# A minibinder for a deazaflavin-dependent oxidoreductase

This site on a nitroreductase family deazaflavin-dependent oxidoreductase from Streptomycetaceae posed a mixed chemical problem. Hydrophobic side chains lay among charged residues and exposed loop backbone, so a binder had to cover nonpolar surface without stranding polar groups away from water. All structures and outcomes below were computed predictions, with no experiment behind them.

Target sequence: MSERLQRNQLVIDEFRSAGGVVGGDFAGTPLLLLTTTGARTGEQHTMPLLYLKDGERLVVFGANGGREHHPGWYHNLLADPSALVEIGKGSFKVTAAATEGEERARLWAQQLPLTPYFADFATRAGSRIIPVVVLTRSDV

Starting binder, 70 residues: HDYYYEDEEFFNDEYYSFEDIEEAYQRAIKRGFADQFYDKTIQLYRSGRITKRQLYYFLIHFGYEPPNLQ

Folding the sequences together gives this model.
């Protein structure tokens, strides 16, 4: 077991022990756990992420604070789009796909009123297009 | 009574809230100081001025990769 699998462990432990609810300043925040396969190491990495619900699909955003580099979990998904989602008390397998064109534009526009600072992130990212990633359940 | 236990509560009640950090960060990114604010937030954690939970709220809320802190 890698020491790196313990990143965000405080939030992950609370999420799991409370059935997908994280209290305090996270209360009411739409949070999931995404477990990806490390592109370099093959190790599992679990990351708590904000998400948007789009019908039966879940949407996550590779914001990385608007920095010019994609987050590691996105690079992991490019190498292996299979992932595990924990949301609420459930967990299920998903296939990740980055969106483009009109679908990306629609999902971005849907999220922007909820997190207006994403506009500032897009500017800060420069030439990097912040990924808008759809997670589709694959074990059904 | 355990006064060491209350240091976190004093910090949360008296010095910083997550809303204060969120508002300050949004001002910083609009002004082009996002990296400086990020570094300051790490320094506040390392100096004990904010808790580990407050740091990870900031990181997760703004979608940052968690740094290797130790």
């Amino acid at each position: 077991m890698s020491e790196r699998l313990q990143r965000n462990q405080l939030v992950i432990d609370e999420f799991r022990s409370a059935g997908g609810v994280v209290g305090g300043d996270f209360a009411g925040t739409p949070l999931l756990l995404l477990t990806t396969t490390g592109a370099r190491t093959g190790e599992q990495h679990t990351m708590p992420l904000l998400y948007l619900k789009d019908g039966e699909r879940l949407v996550v955003f590779g914001a990385n604070g608007g920095r010019e580099h994609h987050p590691g979990w996105y690079h992991n998904l490019l190498a292996d789009p299979s992932a595990l989602v924990e949301i609420g008390k459930g967990s299920f397998k998903v296939t990740a796909a980055a969106t483009e064109g009109e679908e990306r534009a629609r999902l971005w526009a849907q999220q922007l009123p909820l997190t207006p600072y994403f506009a500032d992130f897009a500017t800060r990212a420069g030439s990097r297009i912040i990924p808008v990633v759809v997670l589709t359940r694959s074990d059904v | 009574h355990d006064y060491y236990y209350e240091d976190e509560e004093f910090f949360n009640d008296e010095y910083y809230s997550f809303e204060d950090i969120e508002e300050a960060y949004q001002r910083a990114i609009k002004r082009g100081f996002a990296d400086q604010f990020y570094d300051k937030t790490i320094q506040l954690y390392r100096s004990g001025r904010i808790t580990k939970r407050q740091l990870y709220y900031f990181l997760i809320h703004f979608g940052y990769e968690p740094p290797n802190l130790q």

Each design was made from, and compared with, the best one so far, called the reference. Substitutions are always in the binder, and target residues are identified as such.

## The loop after helix 4 and the helical face beside it

The first design carried E65A. In the loop after helix 4, binder E65 lay against target P71 and hydrogen-bonded to the backbone of target G72, while its own backbone bonded to target N64. The calculation strongly disfavored the change, and no reliable binding pose emerged. Alanine kept the backbone but could not reach as far, so losing the side-chain contacts was the likely cause.

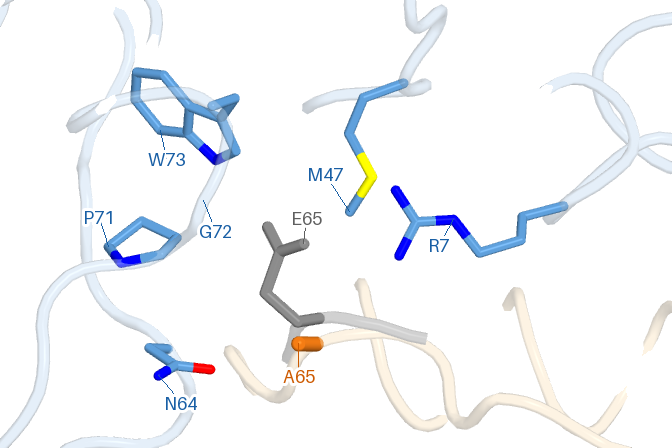
E65A overlaid on the reference pose, with the old side chain gray, the new one orange and target residues, including N64, P71 and G72, blue. Dashes in these pictures mark polar contacts in a single prediction; the description keeps to bonds found in a majority of the models.

F18M/I60E altered helix 2, where F18 touched target D25, and helix 4, where I60 nestled among target V11, F26 and P48. This design was far inferior by the score and could not be placed with confidence. Burying a carboxylate in that hydrophobic patch was probably costly, although the two substitutions were not separated.

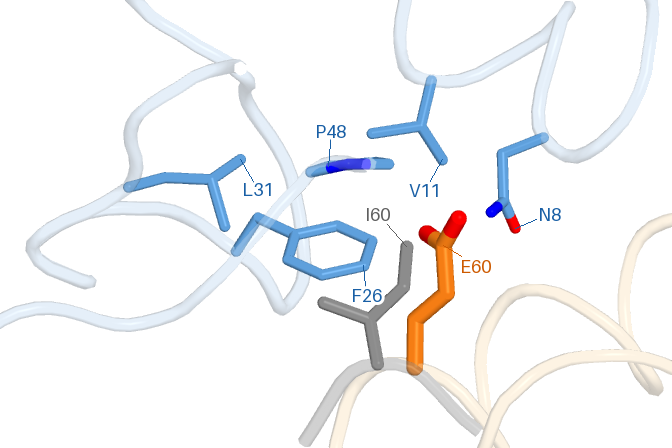
I60E overlaid on the reference pose, near target V11, F26 and P48.

Y56F/Y57I changed neighboring tyrosines on helix 4. Y56 only grazed target N8, V11 and F26, whereas Y57 rested on target D25 and F26. The pair was heavily disfavored by the calculation. No dependable pose remained, and the old contacts did not explain so large a loss.

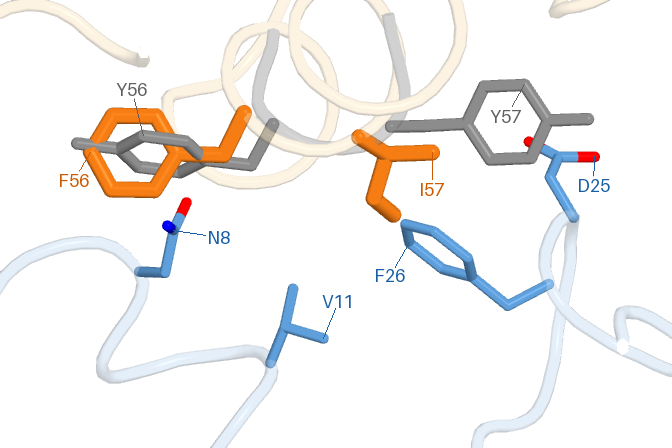
Y56F/Y57I overlaid on the reference pose, with target N8, V11, D25 and F26.

F18M/Y64M replaced F18, beside target D25, and loop residue Y64, which lay across target N64, G65 and R67. By the score, the result was much inferior, and its binding mode was uncertain. Flexible methionine may have been a poor stand-in for a flat ring at position 64, but F18M could also have contributed.

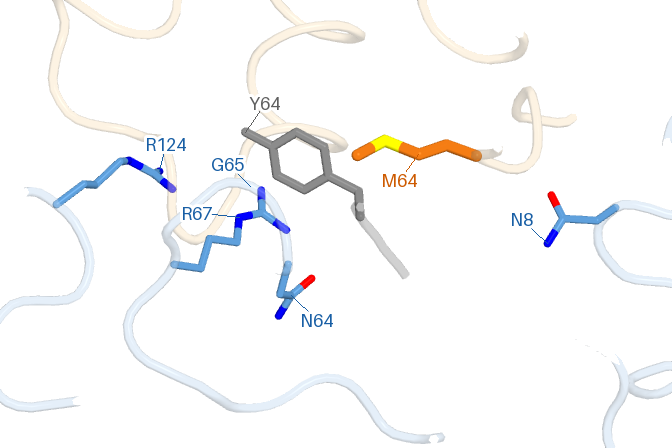
Y64M overlaid on the reference pose, beside target N64, G65 and R67.

Next came H61Q/P66I. H61, on helix 4, leaned on target Y117 and hydrogen-bonded to it through both side chain and backbone, while loop residue P66 touched target R7, N8 and M47. The calculation disfavored the design and gave no trustworthy pose. Loss of either the histidine ring or proline's restraint on the loop could have been responsible.

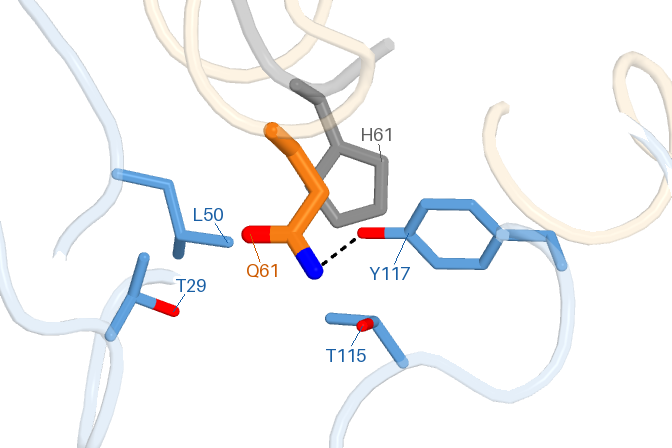
H61Q with target T29, L50, T115 and Y117.

## Helix 2 and loop position 64

F18M/I29T paired two helix 2 substitutions. F18 contacted target D25, and I29 fitted against target D120, F121 and R124. The design was inferior by the score, with no well-defined placement. Smaller, more polar threonine presumably covered target F121 less well, though its effect was not isolated.

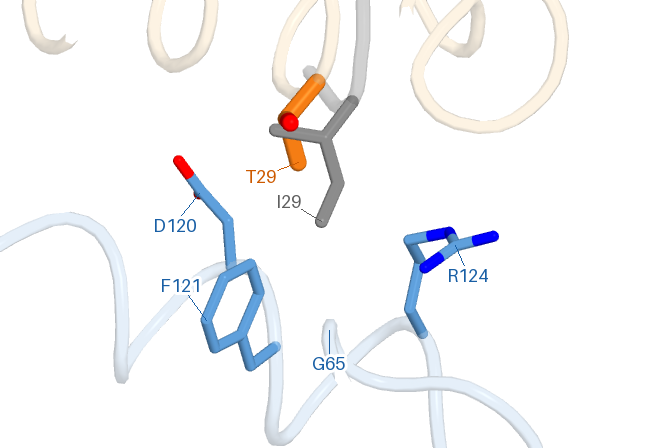
I29T beside target D120, F121 and R124.

Y64A, made alone, removed the ring that lay over target N64, G65 and R67. It was disfavored by the calculation. The complex was no longer modelled with confidence, suggesting that a methyl group offered too little surface to this target loop.

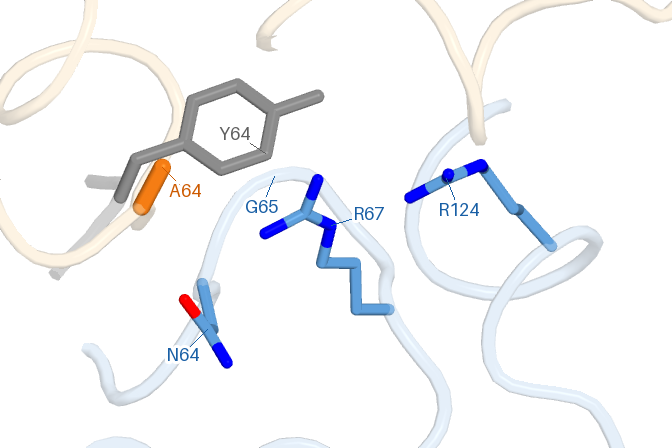
Y64A overlaid on the reference pose, with target N64, G65, R67 and R124.

E22K reversed a charge on helix 2, at a position that only brushed target Y117. The calculation favored it, and it became the reference. K22 made no lasting target contact, but binder E19 no longer sat near the like charge of target D25, and binder Y57 gained contacts with target V11 and V22. The benefit therefore seemed indirect, perhaps from better charge balance on an acidic binder.

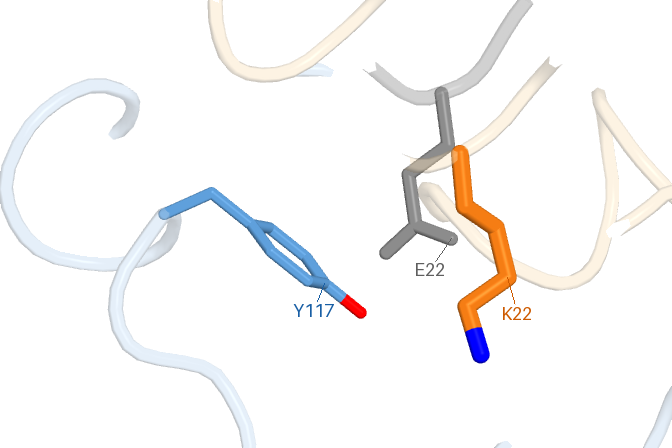
E22K and target Y117.

With K22 in place, Y64S put a small polar residue where tyrosine had covered target N64, G65 and R67. The design proved far inferior by the score and lacked a credible pose. As with alanine, the missing ring was the probable cause, and a hydroxyl did not make up for it.

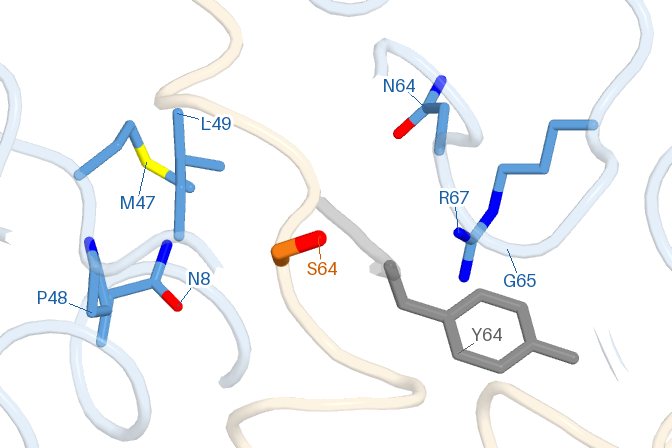
Y64S among target residues including N64, G65 and R67.

## Helices 3 and 4

Y38E/R53L changed Y38 on helix 3, which rested against target R67, and R53 on helix 4, which touched target L10 and formed a salt bridge with target E14. The calculation strongly disfavored the combination, leaving the pose unresolved. Leucine could not keep the salt bridge and glutamate lacked the ring, so either loss may have mattered.

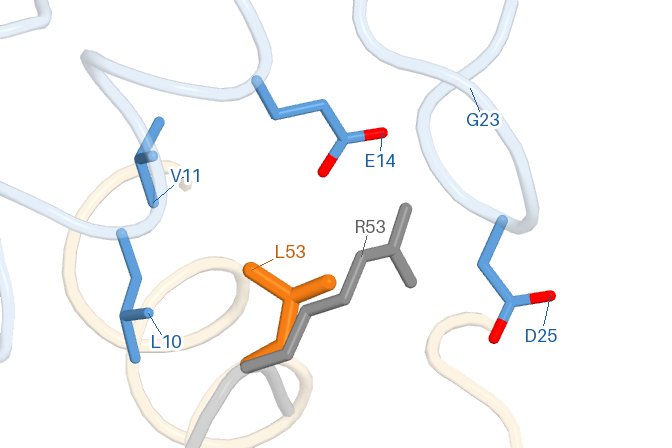
R53L near target L10, E14 and D25.

In T41V/Y57V, T41 on helix 3 had no stable target contact, while Y57 touched target V11, V22 and F26 and hydrogen-bonded to target E14. This design was superior by the score, and both substitutions were carried forward. V57 sat against target D25 and F26, and V41 stayed off the interface. Valine may have fitted that surface well, but the similar isoleucine had appeared in a disfavored pair, so an effect of V41 within the binder was also possible.

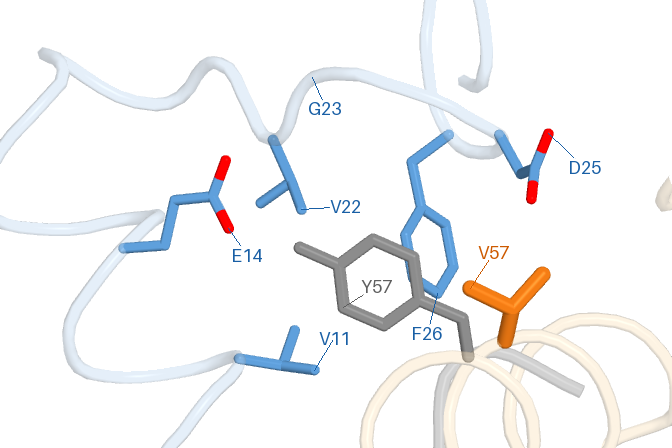
Y57V with target V11, E14, V22, D25 and F26.

Y56E/F62Y changed two helix 4 residues. Y56 by then lay against target N8, L10 and V11, while F62 contacted target Y117 and F121 and shared a backbone hydrogen bond with target G65. The calculation strongly favored the pair, making it the new reference.

E56 touched target N8 and L10 and hydrogen-bonded to the backbone of target Q9, L10 and V11. Y62 kept the contacts of phenylalanine, while binder F18 and Q26 lost theirs with target D25 and Y117, respectively. The first turn of a helix exposes backbone NH groups that suit a carboxylate, so E56 probably capped this target helix, although a contribution from Y62 could not be excluded.

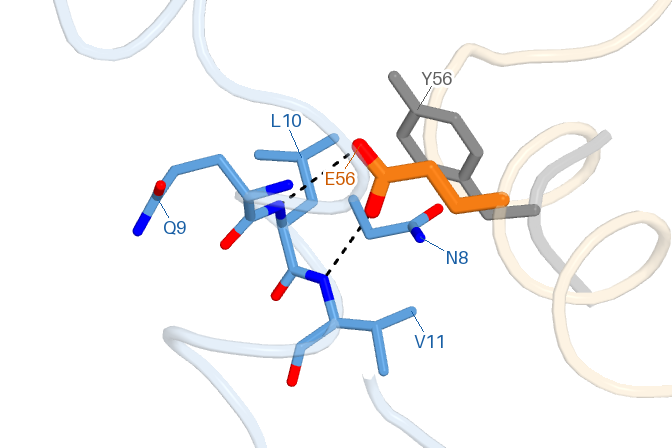
Y56E with target N8, Q9, L10 and V11.

## Around target R67, F121 and R124

D20E/I29Y altered helix 2 at D20, which had no persistent target partner, and at I29, which met target D120, F121 and R124. It was inferior to the reference by the score. E20 remained unengaged, while Y29 kept those contacts and added a hydrogen bond to the backbone of target G65. Binder F18 regained target D25, and binder R53 traded its salt bridge with that residue for a bond to the backbone of target G23. The bulkier ring may have shifted the binder, but the contacts gave no clear explanation.

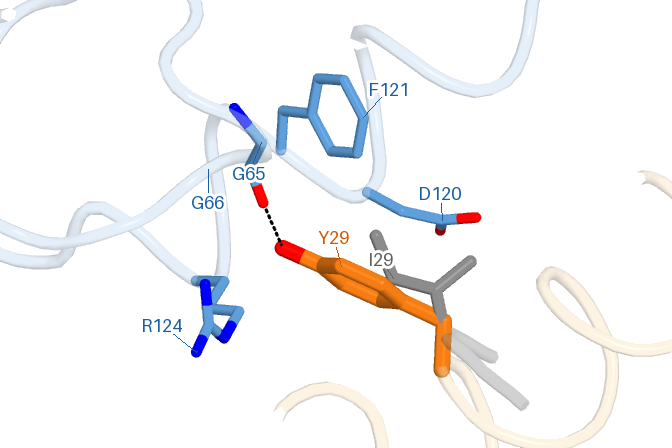
I29Y near target G65, D120, F121 and R124.

D35Y replaced the helix 3 aspartate that formed salt bridges with target R67 and R124. It was sharply disfavored by the calculation, and no convincing pose was found. A bulky neutral ring most likely left both arginines without their countercharge.

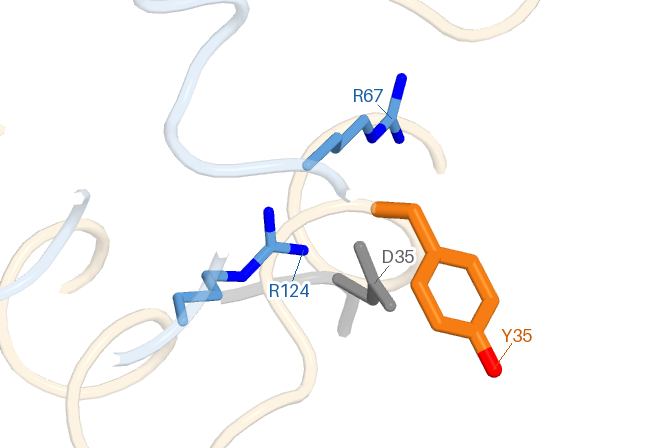
D35Y overlaid on the reference pose, with target R67 and R124.

Y25W/Y64F exchanged aromatic residues at Y25 on helix 2, next to target F121, and at Y64, over target N64, G65 and R67. The design was about level by the score, so the reference was retained. Both new rings kept the old partners. Binder D35 lost its salt bridge to target R67, while binder F18 picked up target D25 and binder R53 bonded to the backbone of target G23. Together with the other position 64 variants, this suggested that the ring mattered more than its hydroxyl.

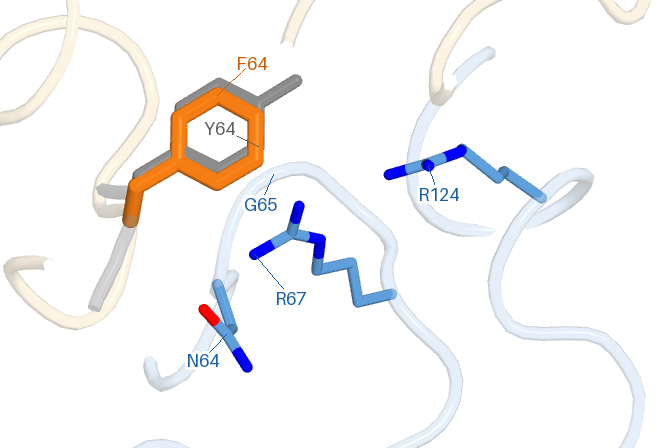
Y64F beside target N64, G65, R67 and R124.

## Around target F26

V57S/I60H introduced polar side chains at V57, which touched target D25 and F26, and at I60, which contacted target N8, V11, F26 and P48. The result was greatly inferior by the score and had no reliable pose. As with the design containing I60E, poorer coverage of the hydrophobic patch was a plausible cause, though neither design isolated position 60.

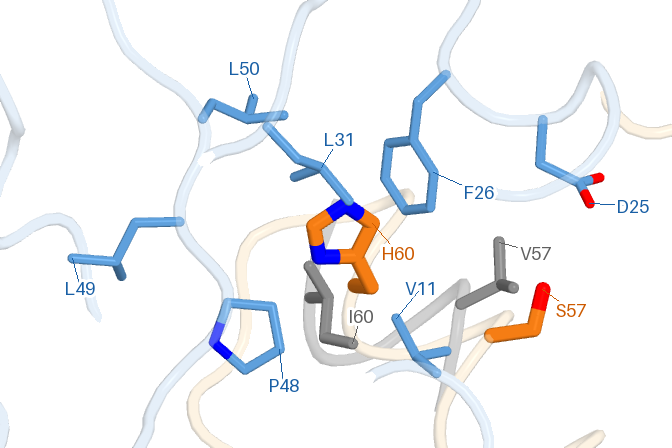
V57S/I60H overlaid on the reference pose, near target V11, D25, F26 and P48.

## The whole interface

The best design carried E22K/T41V/Y56E/Y57V/F62Y. It was far superior to the start by the score, and its interface was predicted with confidence.

Final sequence: HDYYYEDEEFFNDEYYSFEDIKEAYQRAIKRGFADQFYDKVIQLYRSGRITKRQLEVFLIHYGYEPPNLQ

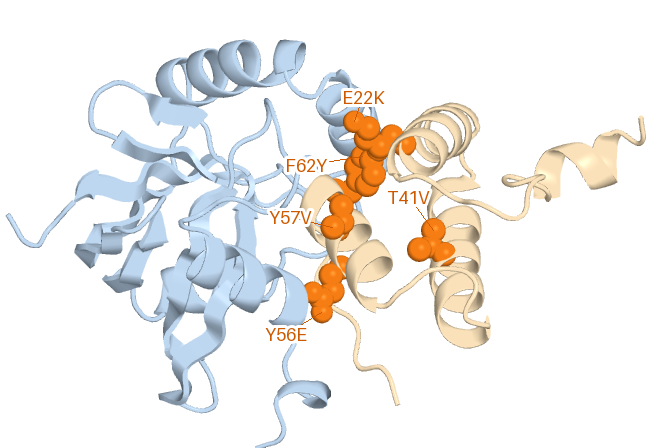
The final complex, with the target pale blue, the binder pale orange and side chains that differ from the start as orange spheres.

The predictions favored a binder with a nonpolar center and well-placed polar groups around it. On helix 4, V57 and I60 covered the patch around target F26, and H61 and an aromatic residue at 62 met target Y117. Glutamate at 56, introduced with Y62, engaged the start of a target helix, and R53 paired with target E14 and D25. In the binder loop, the predictions preferred an aromatic ring at 64 and glutamate at 65. They also favored aspartate at 35 between target R67 and R124, and lysine over glutamate at the peripheral position 22.

Single substitutions argued against small residues at 64, alanine at 65 and tyrosine at 35. Paired substitutions argued, less directly, against polar residues at 57 and 60, threonine or tyrosine in place of I29, and replacing binder Y38, R53, H61 or P66.